# Tuning a nanobody against Cas2

The target is CRISPR-associated protein Cas2 from Pseudomonadota.

Target sequence: MANNIFISYDLNTPGQNYNNLIEQIKNLGNWAHVQHSLWHVKSNLNATQIRDALLRHIDKNDNLVVIDTSNNAISWSNVSTAVAQHLNSTWNA

Starting nanobody, numbered sequentially along the chain: QVQLQESGGGLVQAGGSLRLSCAASGSDVSLNLMTWYRQAPGKQREWVATMFRNGYTVYASSVEGRFTLSRDNAKNTVYLQMNSLKPEDTAVYYCNLFEDDENYWGQGTQVTVSS

Predicted structure:
């Protein structure tokens, strides 16, 4: 069963080439570039699996959020402490 | 049309190794996402590892560092090398090919790890 996935990022490293990130997003499945930093893909992977696949293509200063609407799941990398606390207390409760 | 055949399962002692194979026909492993799942009796199917079209691999945390996913494009086959096997790795292992929003499954191969 293919999952409905949204991927959002903030890319904060000036001059870094993010083409590999974009190509990896496209490799997840049928895709649409919804907004500059927002993608929809149909994938057989869940939010955690997709986050882990994309992390190798960004640096630690970049933010990544992956939402799997098919399984009501969210995964992220490098959001603020306040945002992480909000998500942990409200999404996974 | 798309057919997947797993092989290489068997009985092995803890700490041992096995290599699983998934031979595909009707579709190209190099053009599709290839995934291994496993299912122990009475449990839900568990994701193990995925190889993307570009050859990148990701692994479940329970197997990372012990399992290695590879492919041979000339044989249209993906492999799962399983090292340092533990009794909790005991399961039927299924190969999956994801193409055009559809999942294709093999019949599975049994892996049994004795303590």
């Amino acid at each position: 069963m293919a999952n409905n996935i949204f991927i959002s990022y903030d890319l904060n490293t000036p001059g870094q080439n993010y083409n590999n990130l974009i190509e990896q997003i496209k490799n997840l499945g049928n895709w649409a570039h919804v907004q500059h930093s927002l993608w929809h893909v149909k994938s057989n992977l869940n939010a955690t699996q997709i986050r882990d696949a994309l992390l190798r293509h960004i640096d630690k200063n970049d933010n990544l959020v992956v939402i799997d609407t098919s399984n009501n799941a969210i995964s992220w990398s490098n959001v603020s402490t306040a945002v992480a606390q909000h998500l942990n207390s409200t999404w996974n409760a | 049309q798309v057919q997947l055949q797993e092989s290489g399962g068997g009985l092995v002692q803890a700490g041992g190794s096995l290599r699983l194979s998934c031979a595909a026909s009707g579709s190209d492993v190099s053009l599709n996402l290839m995934t291994w799942y496993r299912q122990a009796p009475g449990k839900q199917r568990e994701w193990v590892a995925t190889m993307f079209r570009n050859g990148y691999t990701v692994y479940a945390s329970s197997v990372e560092g012990r399992f290695t996913l590879s492919r041979d494009n000339a044989k249209n086959t993906v492999y799962l090398q399983m090292n340092s096997l533990k009794p909790e790795d005991t399961a039927v292992y299924y190969c999956n090919l994801f193409e055009d929003d559809e999942n294709y499954w093999g019949q599975g191969t049994q892996v049994t790890v004795s303590s």

All structures and binding outcomes here are computed predictions, and none was measured in an experiment.

## 1. D100E

The D100E change in the nanobody's CDR3 was predicted to bind more weakly than the starting design. It kept the negative charge and lengthened the side chain by one carbon. Neither version could be placed on Cas2 with confidence, so no contact could explain the drop.

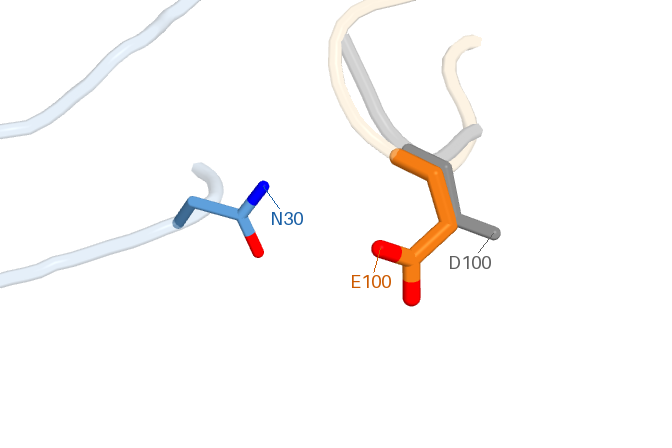
Close-up of D100E near Cas2 N30, with the old side chain in gray, the new one in orange and target residues in blue. In every panel, a dashed line is a polar contact in that particular model; the description keeps to bonds found in a majority of the models.

## 2. D101S

Computed binding went down with D101S, one position further along CDR3. A small hydroxyl group replaced the carboxylate, but the binding mode remained uncertain and the cause was unclear. The change was dropped.

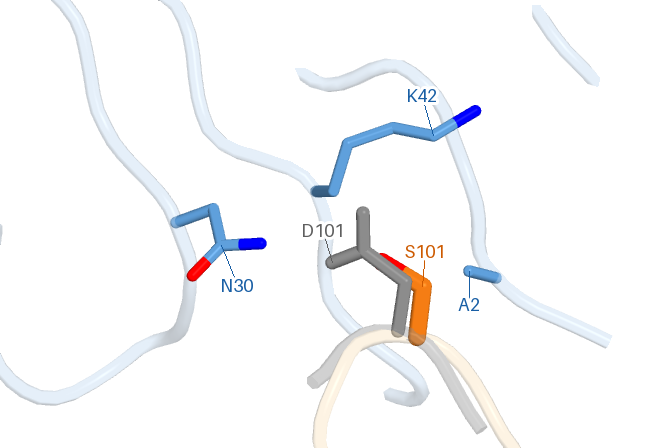
D101S with Cas2 A2, N30 and K42.

## 3. D100G

The D100G mutant scored below the starting design. Glycine removed the side chain and would allow the loop more freedom, though there was again no reliable complex to interpret. Aspartate stayed at position 100.

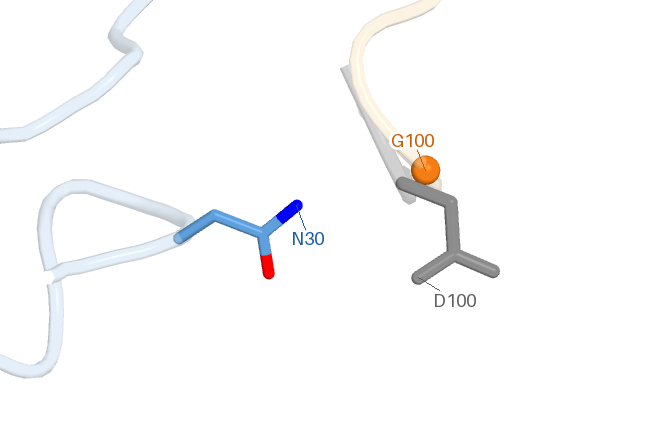
D100G beside Cas2 N30.

## 4. N96T and N103F

Together, N96T and N103F were expected to reduce affinity. Two CDR3 amides gave way to a branched alcohol and an aromatic ring. With the placement still doubtful and both changes made at once, neither could be singled out, and both asparagines were kept.

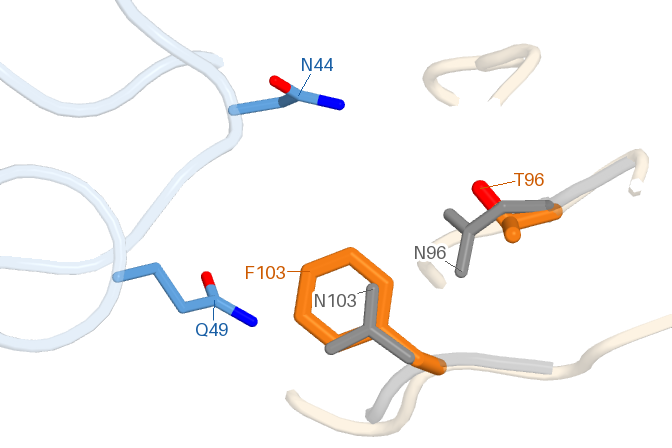
N96T and N103F with Cas2 N44 and Q49, the old binder overlaid on the new pose.

## 5. R53K

R53K, in CDR2, left computed binding about the same. Trading one long, positive side chain for another did not settle where the nanobody sat, and the starting sequence remained the best design so far.

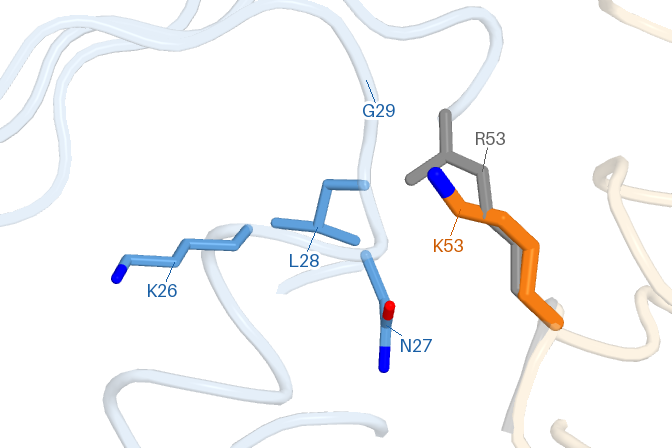
R53K with Cas2 K26, N27, L28 and G29.

## 6. V58L

The V58L mutant was predicted to bind far more tightly and became the best design so far. The valine version had no dependable placement, whereas this one docked with CDR2 residue L58 against Q49, D52 and A53 on a Cas2 helix.

Leucine reaches one carbon further than valine. That probably let it cover the methyl group of A53 and the nonpolar stems of the two polar residues, helping to anchor the nanobody.

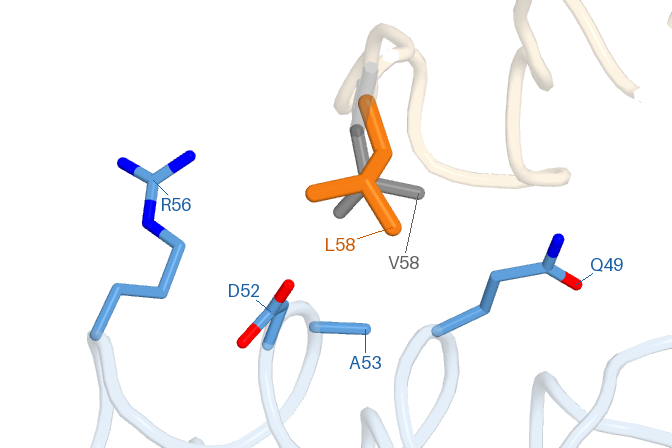
V58L with Cas2 Q49, D52, A53 and R56.

## 7. T50G and N96Y

Computed binding fell sharply when T50G and N96Y were combined, and both were discarded. In the best design so far, CDR2 residue T50 rested against Cas2 L45, while CDR3 residue N96 hydrogen-bonded to Cas2 N44. The mutant could no longer be placed reliably.

Glycine left no side chain to meet L45, and tyrosine may have been too large for the asparagine's site. Either or both could have been responsible.

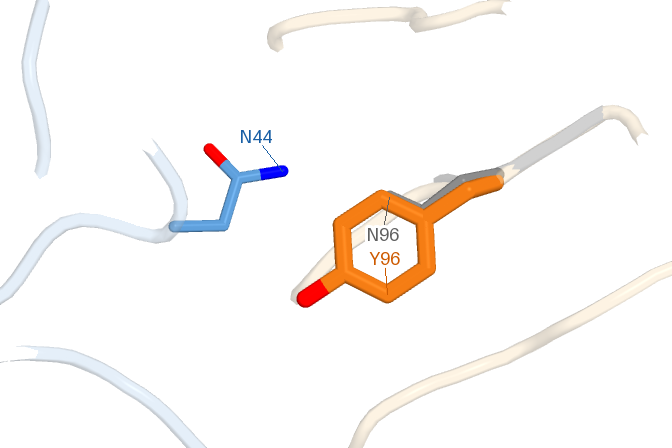
N96Y near Cas2 N44, with the mutant overlaid on the earlier design's pose.

## 8. F52L and Y56T

The CDR2 pair F52L and Y56T was expected to enhance affinity, and both were carried forward. F52 had lain against Cas2 L28, L45 and A53, while the smaller L52 touched Q24 and L28. Y56 had leaned on Cas2 R56, while T56 contacted Cas2 Q24 and hydrogen-bonded to it.

Elsewhere, nanobody N54 gained contact with Cas2 N27, and nanobody N103 formed hydrogen bonds to Cas2 N44 and the M1 backbone. In exchange, nanobody L58 lost contact with Cas2 Q49 and D52, as did nanobody D101 with Cas2 N30. Removing two rings may have let the nanobody settle into a position with better polar pairing, but the gain belonged to the two changes jointly.

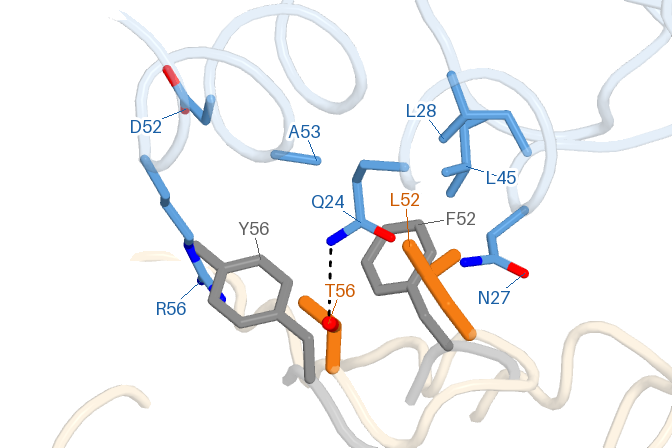
F52L and Y56T with Cas2 Q24, N27, L28, L45, D52, A53 and R56.

## 9. R53P

With R53P, the nanobody was predicted to bind better, making this mutant the best design so far. Proline lay against Cas2 N27 just as arginine had. Nanobody L58 regained Cas2 Q49, while nanobody L33 and L52 both lost contact with Cas2 L28.

Those shifts did not clearly explain the gain. Proline restricts the backbone and may have held CDR2 in a suitable shape, which lysine would not have done in mutant 5.

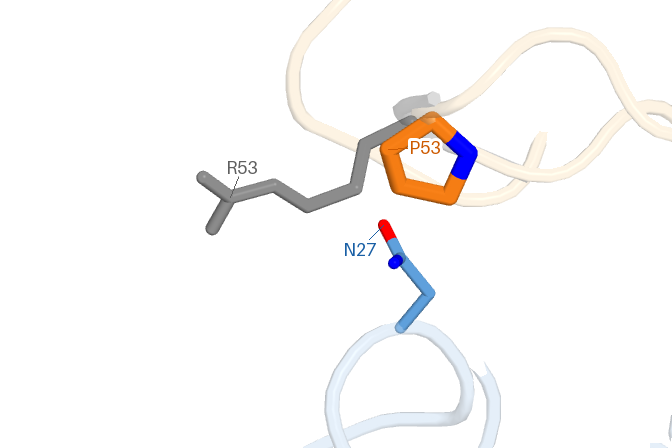
R53P next to Cas2 N27.

## 10. T35S

T35S in CDR1 made little difference to predicted affinity and was not kept. Threonine had only grazed Cas2 N44, and serine had no consistent target contact, although the backbone of nanobody N54 gained a hydrogen bond to Cas2 N27. The threonine methyl group apparently contributed little.

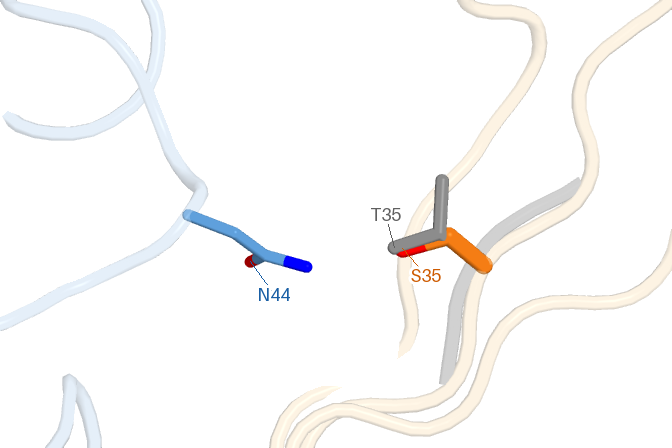
T35S near Cas2 N44.

## 11. L33T

The CDR1 mutant L33T scored about level with the best design so far, so leucine stayed. L33 had sat against Cas2 L45, whereas the shorter threonine just brushed Cas2 L28 and N44. Nanobody L52 shifted from Cas2 Q24 to L28, and nanobody N54 gained a hydrogen bond to Cas2 N27. These adjustments may have offset the lost hydrophobic contact.

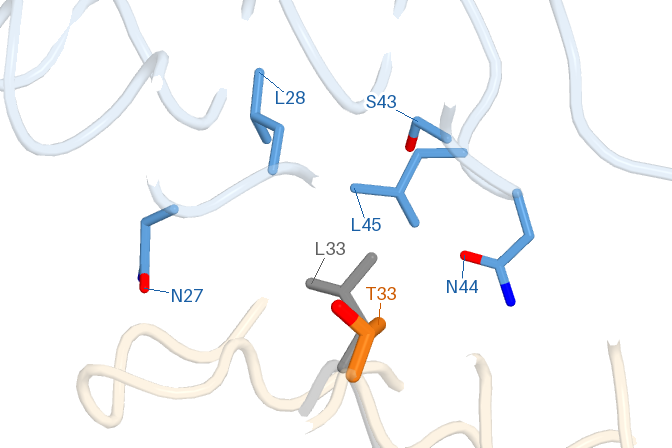
L33T with Cas2 N27, L28, S43, N44 and L45.

## 12. L58E and D101I

The mutant carrying L58E and D101I was predicted to bind far more weakly and was set aside. L58 had covered Cas2 Q49, D52 and A53, while D101 had hydrogen-bonded to Cas2 N30 and lain against K42. Afterward, the docking was uncertain.

Glutamate would bring a negative charge close to Cas2 D52. Isoleucine could neither form the side-chain hydrogen bond nor complement the positive charge of K42. Both were plausible costs, but this mutant could not separate them.

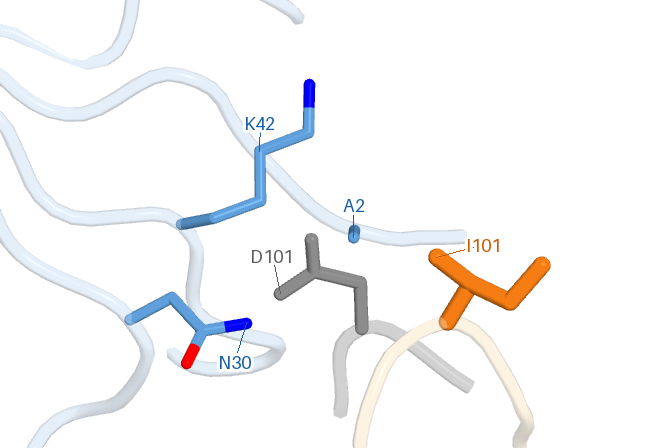
D101I with Cas2 A2, N30 and K42, the mutant overlaid on the earlier design's pose.

## 13. T57Y

Computed binding held roughly steady with T57Y in CDR2, and the change was not adopted. Both residues hydrogen-bonded to Cas2 R56 through their own backbone, which probably explained why such a different side chain was tolerated. Nanobody L33 also regained contact with Cas2 L28, without evident benefit.

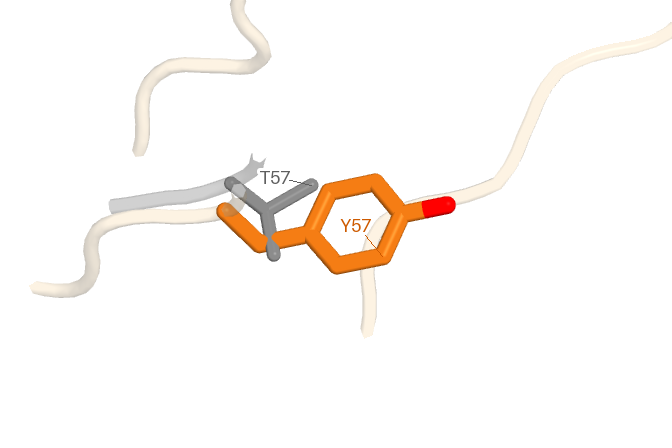
T57Y, with no target residue close enough to be drawn.

## 14. N54L and L58Q

Combining N54L with L58Q was expected to reduce affinity greatly, and neither was retained. N54 had hydrogen-bonded to Cas2 Q24 and touched N27, and L58 had rested on Cas2 Q49, D52 and A53. The mutant had no trustworthy binding mode.

One change removed a hydrogen-bonding amide, and the other put an amide in place of the hydrophobic anchor. Glutamine is uncharged, so repulsion from Cas2 D52 could not explain this result. Poorer packing at position 58 would fit both this mutant and mutant 12, though each carried a second change.

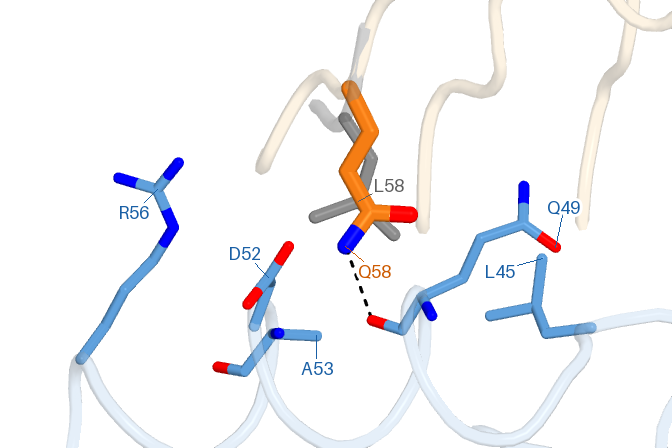
L58Q with Cas2 L45, Q49, D52, A53 and R56.

## 15. P53N and F98E

The P53N and F98E mutant scored far below the best design so far, which stayed in place. P53 had touched Cas2 N27, and the ring of CDR3 residue F98 had spanned Cas2 A2, K42, S43 and N44. With both replaced, the nanobody's position became uncertain.

Glutamate could not supply that broad, flat surface, even with a lysine nearby, and asparagine gave up proline's rigidity. How much each mattered remained unknown.

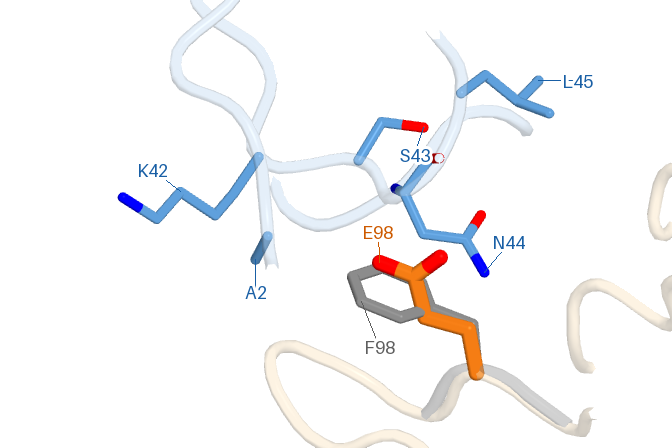
F98E with Cas2 A2, K42, S43, N44 and L45, the mutant overlaid on the earlier design's pose.

## 16. L52I

L52I left predicted affinity essentially unchanged, and leucine was kept. The isoleucine preserved the contact with Cas2 Q24 and added one with N27. This CDR2 site seemed to accept either shape of a medium-sized aliphatic side chain.

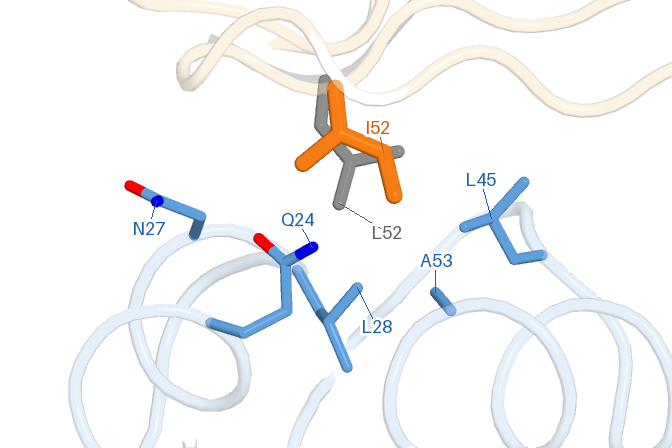
L52I with Cas2 Q24, N27, L28, L45 and A53.

## What the predictions favor against Cas2

The best design overall was mutant 9, carrying F52L, R53P, Y56T and V58L, all in CDR2. It had a confidently modelled interface and was predicted to bind far better than the start.

Final sequence: QVQLQESGGGLVQAGGSLRLSCAASGSDVSLNLMTWYRQAPGKQREWVATMLPNGTTLYASSVEGRFTLSRDNAKNTVYLQMNSLKPEDTAVYYCNLFEDDENYWGQGTQVTVSS

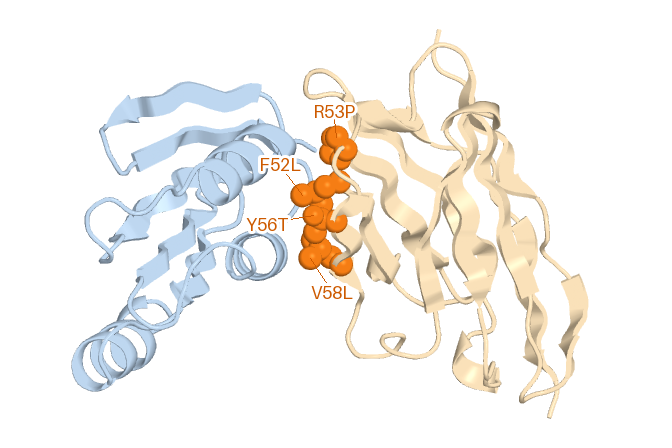
The final complex, with Cas2 in pale blue, the nanobody in pale orange and side chains that differ from the start as orange spheres.

The predictions most clearly favored leucine at nanobody position 58, against Cas2 Q49, D52 and A53, with framework residue W47 also touching Q49. Near Cas2 Q24 and N27, they favored a compact CDR2: leucine or isoleucine at 52, proline at 53, and the hydrogen-bonding N54 and T56. Nanobody T50 and L33 covered Cas2 L45. Positions 33, 35 and 57 each tolerated the one substitution tried.

CDR3 kept its original residues. Its aromatic F98 lay across Cas2 A2 and K42 to N44, while its polar N96 and N103 hydrogen-bonded to Cas2 N44, and its acidic D101 met Cas2 N30 and K42.

The changes to avoid were those in the lower-scoring mutants: polar or charged residues at 58 or 98, loss of the hydrogen-bonding groups at 54, 96, 101 or 103, and glycine at 50. Most were tried only in pairs, so the predictions supported preserving this set of contacts more firmly than they supported any one member of it.